The starting design was a 92-residue helical minibinder set against Mb2227c, a protein from Mycobacterium bovis. All structures and binding effects described here were computed, not measured in a lab.

Target sequence: MTVQNEPSAKTHGVILTEAAAAKAKSLLDQEGRDDLALRIAVQPGGCAGLRYNLFFDDRTLDGDQTAEFGGVRLIVDRMSAPYVEGASIDFVDTIEKQGFTIDNPNATGSCACGDSFN

Starting binder: MSVDEIIDEIFRQMREKGLNYEAYRAYLQREFEESDDYKAKHMILFMWMLMGMAKENGVDPDDERAFRRFIRRQPERHKKFFARVLEAIENQ

Predicted complex (target, then binder):
């Protein structure tokens, strides 16, 4: 997937897969909000690990890094960028899970606080 | 700055404040939420992560020598990751 669809952005190495981009685009179209972007951020969370927040946001903050995938802007704030570099955001629709997932190669273990989506 | 300097800061703060690992983690989370200083928030996030990593791997995070040895022995991909984070903090 990613080998054929390189991001055009200048700044970050976070990938939104075709499935995730299509789902995010569908959600944005349902809202009629073409001014929104998908944002991923990290924060302290859980017993041991970092928590990912994945949400739609209409703001642009100083130092944001942006890339576009399938008509969806993906934003990473400057603090979060080094933590999620190389991460892949996918969308799964299985019996066990429906939703966006984050695969982060920088993950160093542990706490399954996981992604949360507003 | 270096990861060793971050480790020094973690344990210096814990000693200064009289806080063990759990109490210091709670303090850090509160400071992250309340701070307006972007560089300070980024430092806190990195400290939080290192402490979490040690705890999840069974290292007593109240034991500075064990903590430092664990961090220094991390595989190269983790060391590259730490360096990337530290560089980002310095450039803010």
């Amino acid at each position: 997937m990613t080998v054929q669809n390189e991001p055009s952005a200048k700044t970050h190495g976070v990938i939104l897969t075709e499935a995730a981009a299509a789902k995010a685009k569908s959600l944005l179209d349902q809202e009629g909000r073409d001014d929104l972007a998908l944002r991923i951020a990290v924060q302290p969370g859980g017993c041991a690990g970092l928590r990912y927040n994945l949400f739609f946001d209409d703001r642009t903050l100083d130092g944001d890094q942006t890339a576009e995938f399938g008509g969806v802007r993906l934003i990473v704030d400057r603090m979060s960028a080094p933590y999620v570099e190389g991460a892949s955001i996918d969308f799964v629709d299985t019996i066990e899970k429906q939703g966006f997932t984050i695969d982060n190669p920088n993950a160093t273990g542990s706490c399954a606080c996981g992604d949360s989506f507003n | 700055m270096s990861v060793d300097e971050i480790i020094d800061e973690i344990f210096r703060q814990m000693r200064e404040k009289g806080l063990n690992y759990e109490a210091y983690r709670a303090y850090l989370q509160r400071e992250f939420e309340e701070s307006d200083d972007y560089k300070a928030k980024h430092m806190i996030l990195f400290m939080w992560m290192l402490m979490g990593m040690a705890k999840e791997n069974g290292v007593d995070p109240d034991d500075e020598r064990a903590f430092r040895r664990f961090i220094r022995r991390q595989p190269e991909r983790h060391k590259k990751f730490f360096a990337r984070v530290l560089e980002a903090i310095e450039n803010q």

Binder helix 3 supplied much of the interface, with L45 against target Q43, P44, L50, M79 and Y83. Binder H42 and M49 also met Y83, as did F81 and V85 from helix 5. This design was the first baseline, the running best against which each mutant was compared.

## Mutant 1: R25->Y

Here's what R25->Y did to predicted affinity: it left it about the same. On binder helix 2, arginine had only grazed the target's G46–G49 loop. Tyrosine likewise just brushed G46 and G49, and was not kept.

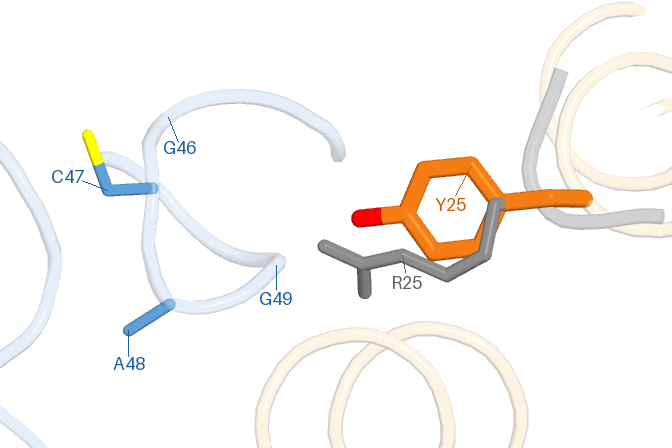
R25->Y beside target G46–G49, with the old side chain gray, the new one orange and target residues blue. In every panel, a dashed line is a polar contact in that particular model; a bond that most other predictions lack is treated as absent in the text.

## Mutant 2: F32->L/E56->D

No real effect on affinity was expected from F32->L/E56->D. The smaller leucine held target P44 but lost Q43 and M79. Aspartate traded packing against target A48 and S110 for a hydrogen bond to N118, which may have offset the losses. The baseline stood.

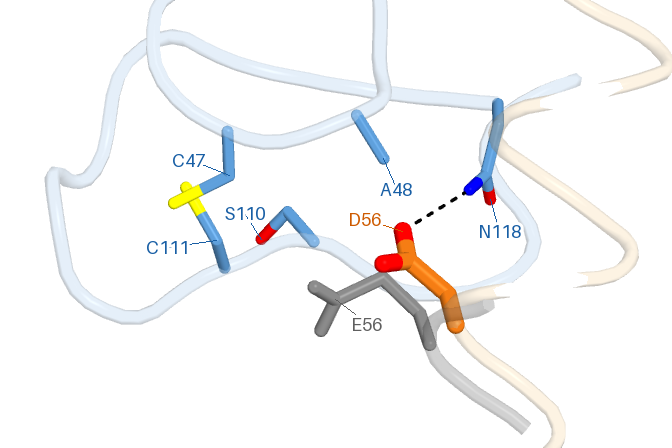
E56->D near target A48, S110 and N118.

## Mutant 3: V85->P

The V85->P mutant was predicted to engage the target less strongly than the baseline did. Valine had rested against target Y83, and with proline the binder could not be placed reliably. Proline lacks the backbone NH that helices rely on, so it may have distorted helix 5.

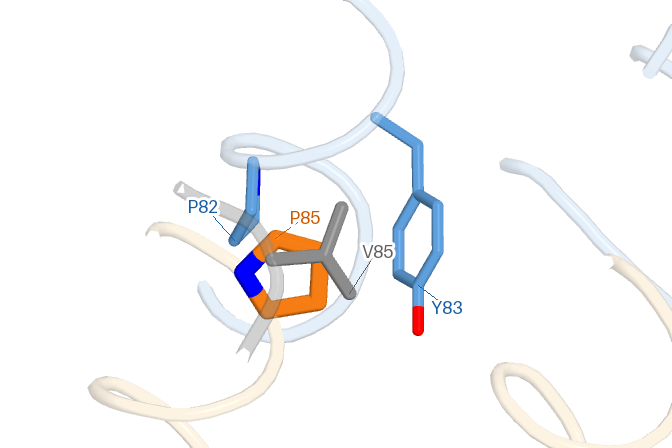
V85->P beside target P82 and Y83.

## Mutant 4: E56->T

For modelled binding, E56->T was neutral. Threonine kept glutamate's contact with target A48, lost S110 and hydrogen-bonded to N118, while binder W48 lost its bond to the target G49 backbone. The exchange looked roughly even and was not carried forward.

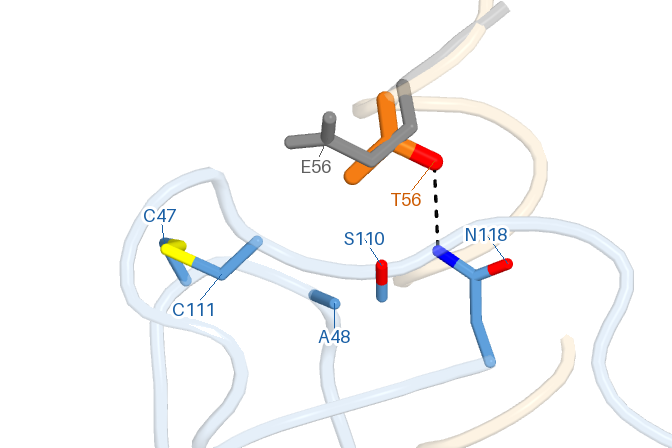
E56->T with target A48, S110 and N118.

## Mutant 5: H42->E/F81->P

Carrying H42->E/F81->P, the binder was predicted to be much like the baseline. Position 42 kept target M79, left Y83 and formed a salt bridge with target R78. Proline gave up phenylalanine's packing on target Y83, N106 and T108. The new charge pair may have compensated, but neither change was tested alone or kept.

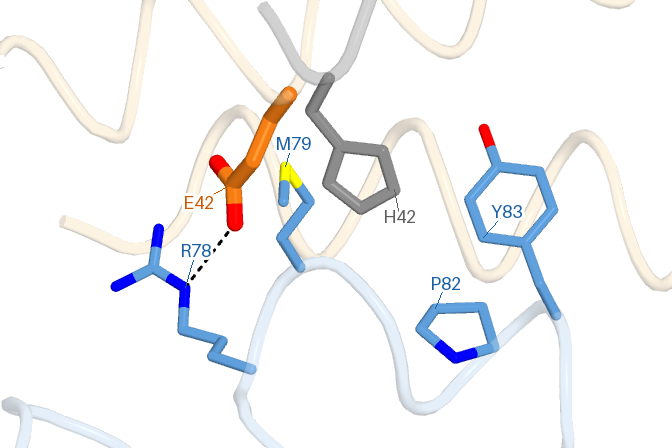
H42->E near target R78, M79 and Y83.

## Mutant 6: F81->S

Here's what F81->S did: it lowered predicted affinity. The ring had lain against target Y83, N106 and T108, and the serine mutant had no dependable placement. Lost packing is a tempting explanation, but an incomplete one, since proline shed the same contacts without penalty alongside H42->E.

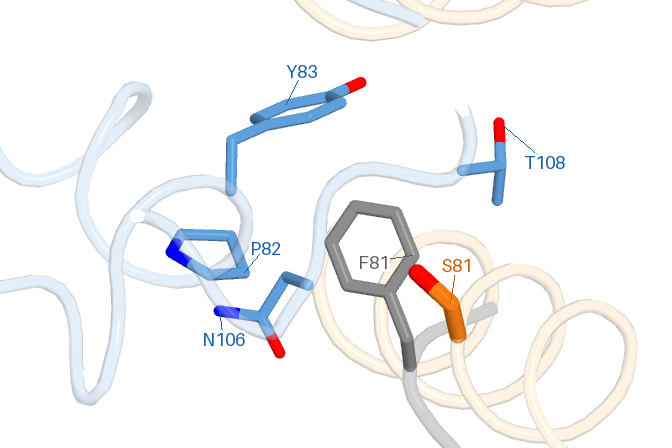
F81->S among target Y83, N106 and T108.

## Mutant 7: H42->F

The computed effect of H42->F on affinity was negligible. Phenylalanine preserved histidine's contacts with target M79 and Y83 and added P82. This largely nonpolar patch seemed to accept either ring, and histidine stayed.

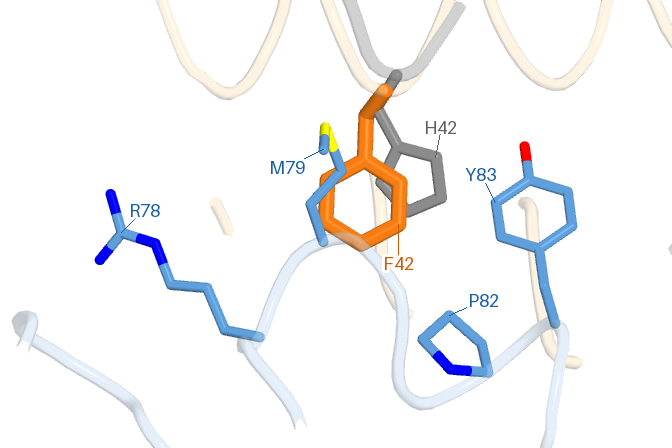
H42->F beside target M79, P82 and Y83.

## Mutant 8: Y38->L/F46->M

In the model, Y38->L/F46->M engaged the target about as strongly as the baseline did. Leucine still touched target M79 but lost tyrosine's packing on R78 and its hydrogen bonds to D77 and the M79 backbone. A backbone bond to target Y83 passed from binder position 46 to H42. Neither change was kept.

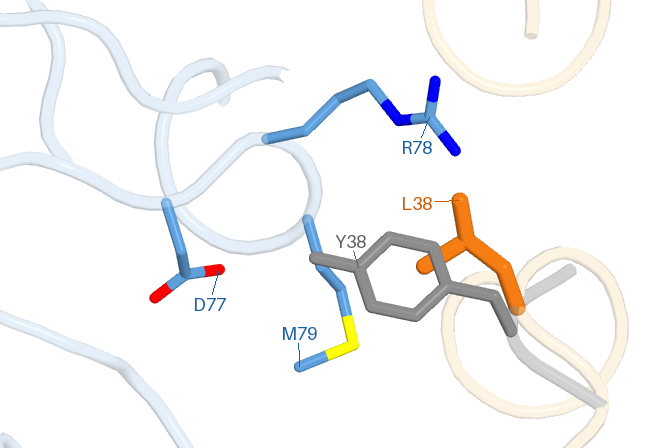
Y38->L near target D77, R78 and M79.

## Mutant 9: G52->Y/R84->V

For predicted binding, G52->Y/R84->V was detrimental. Tyrosine reached target A48, G49 and N118, where glycine had hardly met A48. Valine touched target P82 but gave up arginine's salt bridge to E85 and hydrogen bonds to N106 and the P82 backbone. Either the lost polar links or the added bulk could have been responsible.

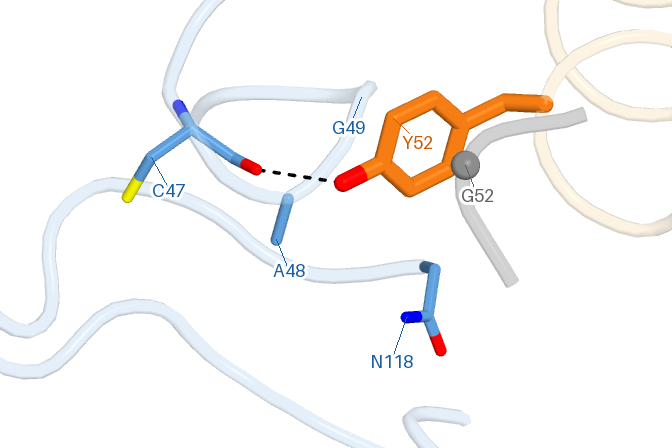
G52->Y beside target A48, G49 and N118.

## Mutant 10: Y38->L

With Y38->L alone, the binder was expected to be about as strong as the baseline. Again, tyrosine's hydrogen bonds disappeared and only packing on target M79 remained, suggesting those bonds added little. The starting design was still the baseline.

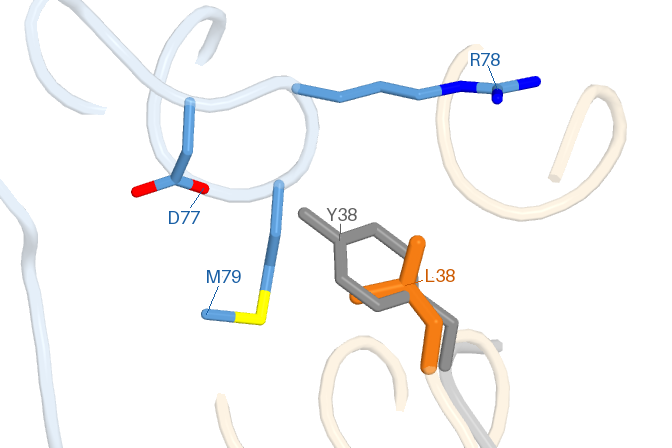
Y38->L with target D77, R78 and M79.

## Mutant 11: W48->M

Here's what W48->M did to this binder: it raised predicted affinity. On helix 3, methionine kept target P44 but dropped tryptophan's G45 contact and hydrogen bond to the G49 backbone. Meanwhile, binder R25 gained a bond to the target G46 backbone. A slimmer, flexible side chain may have let this glycine-rich loop settle better. This mutant became the baseline.

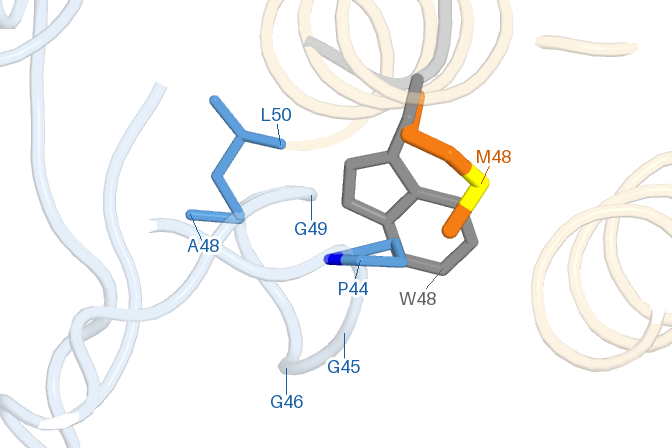
W48->M among target P44, G45, G46 and G49.

## Mutant 12: K41->Q/F81->M

The expected effect of K41->Q/F81->M on affinity was essentially none. Glutamine, like lysine, only skimmed target M79. Methionine covered target Y83 and N106 as phenylalanine had, apparently an adequate hydrophobic substitute. Neither was adopted.

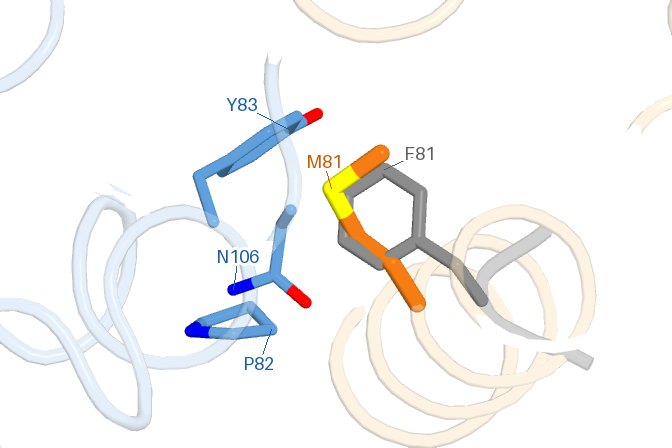
F81->M beside target P82, Y83 and N106.

## Mutant 13: Y38->E/F81->M

The Y38->E/F81->M mutant was computed to bind about as strongly as the baseline, which stayed. Methionine again preserved the target Y83 and N106 contacts. Glutamate lost tyrosine's hold on target R78 and M79 and found no lasting partner, another sign that position 38 contributed little.

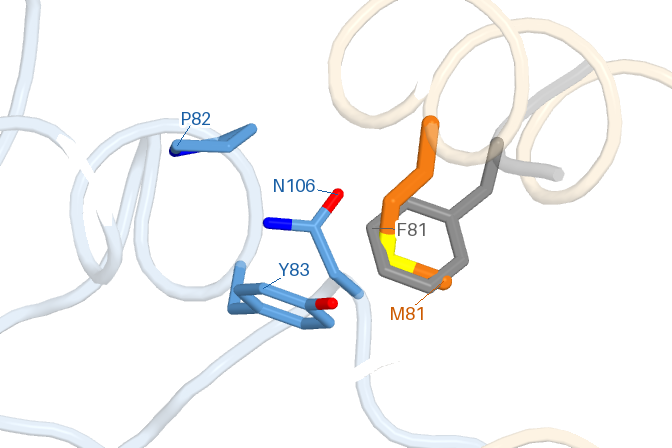
F81->M with target P82, Y83 and N106.

## Mutant 14: M48->N/M49->H

For modelled binding, M48->N/M49->H was neutral. Asparagine still met target P44, and histidine still met L50, Y83 and N118. These sites seemed to tolerate more polar side chains that maintained the packing. Both methionines stayed.

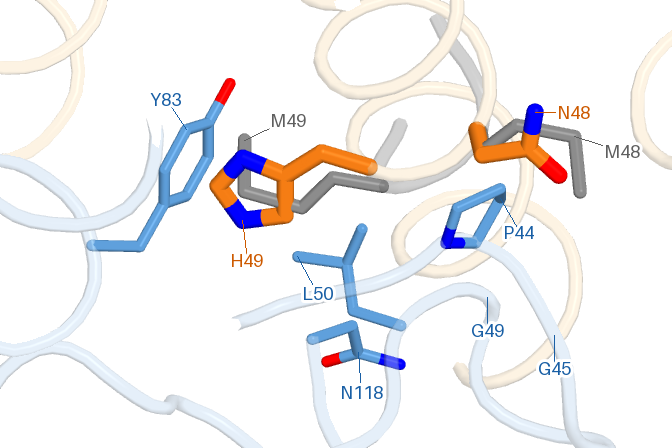
M48->N/M49->H near target P44, L50, Y83 and N118.

## Mutant 15: F46->M

Carrying F46->M, the binder was predicted to be little different from the baseline. Position 46 hydrogen-bonded to target Y83 through its backbone before and after, which probably made the side chain secondary. Phenylalanine was retained.

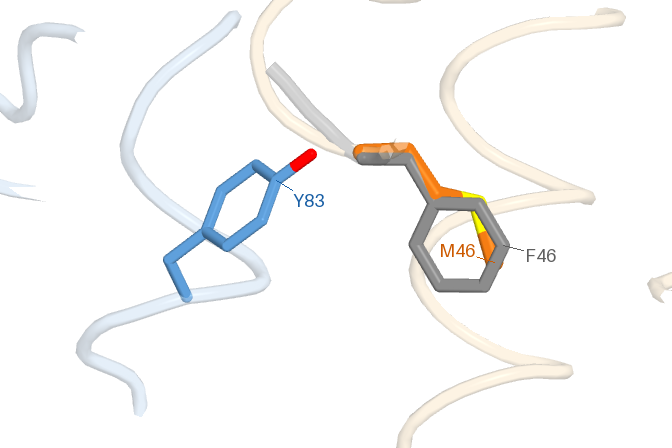
F46->M beside target Y83.

## Mutant 16: Q29->M/H78->K

Here's what Q29->M/H78->K did: it raised predicted affinity greatly. On helix 2, methionine added target G45 to glutamine's P44 contact. On helix 5, histidine had simply leaned on target T108, whereas lysine also hydrogen-bonded to T108 and the backbones of N106 and N118. Its long, positively charged side chain suits such oxygen acceptors, though either change could have driven the gain. Both joined the baseline.

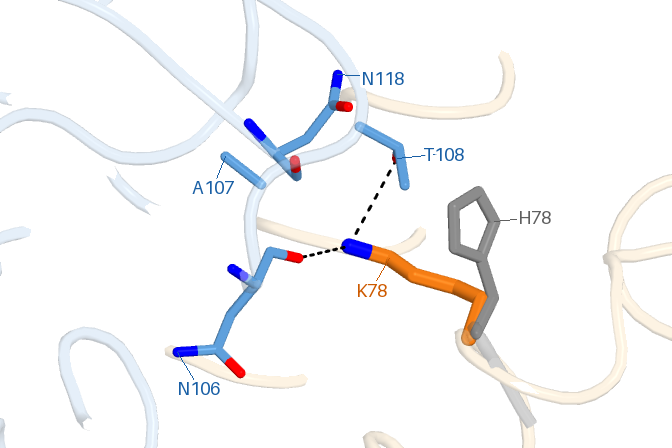
H78->K among target N106, A107, T108 and N118.

## Mutant 17: Y38->F/K78->D

The computed effect of Y38->F/K78->D on affinity was strongly detrimental. Phenylalanine kept target R78 and added M79. Aspartate lost all of lysine's hydrogen bonds and merely brushed target A107. Given position 38's earlier tolerance, the likelier cause was the short, negative aspartate, which cannot donate bonds to backbone oxygens.

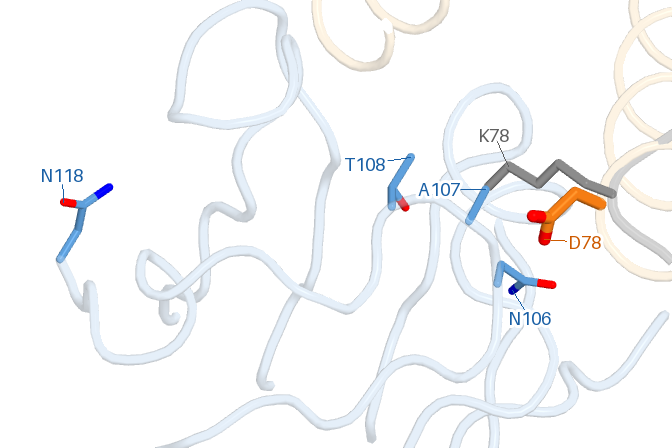
K78->D near target N106, A107, T108 and N118.

## Mutant 18: E56->L/K78->E

For predicted binding, E56->L/K78->E was detrimental. Position 56 shifted from target C47 and A48 to G109 and S110. Glutamate at 78 still reached target T108 but made none of lysine's hydrogen bonds. That again suggested a need for a donor, although leucine may have shared the blame.

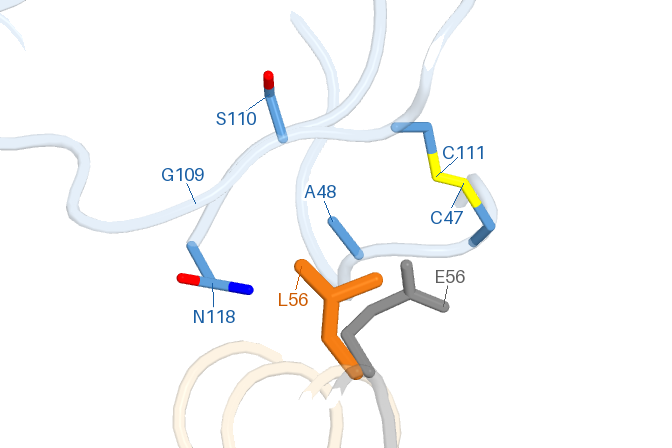
E56->L with target C47, A48, G109 and S110.

## What this target wants

The best design overall carried Q29->M/W48->M/H78->K and was predicted to bind far better than the start.

Final binder: MSVDEIIDEIFRQMREKGLNYEAYRAYLMREFEESDDYKAKHMILFMMMLMGMAKENGVDPDDERAFRRFIRRQPERKKKFFARVLEAIENQ

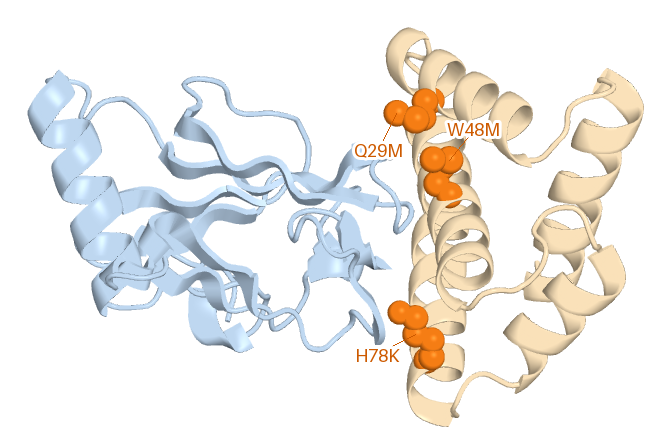
The final complex, with the target pale blue, the binder pale orange and the Q29->M/W48->M/H78->K side chains as orange spheres.

The predictions favored a largely hydrophobic center, with binder H42, L45, M49, F81 and V85 gathered around target Y83. Beside target P44 and its glycine-rich loop, they preferred methionine to tryptophan at binder position 48, with asparagine also tolerated in a pair. The largest gain combined methionine at 29, against that same loop, with lysine at 78, donating hydrogen bonds to target N106, T108 and N118. Binder R84 supplied a salt bridge to target E85.

Binder position 38 was permissive, and 25, 42, 46 and 56 each accepted a substitution with little effect. The predictions argued against proline at 85, serine at 81 and the G52->Y/R84->V pair. They also disfavored both mutants with an acidic side chain at 78, though each carried a second change.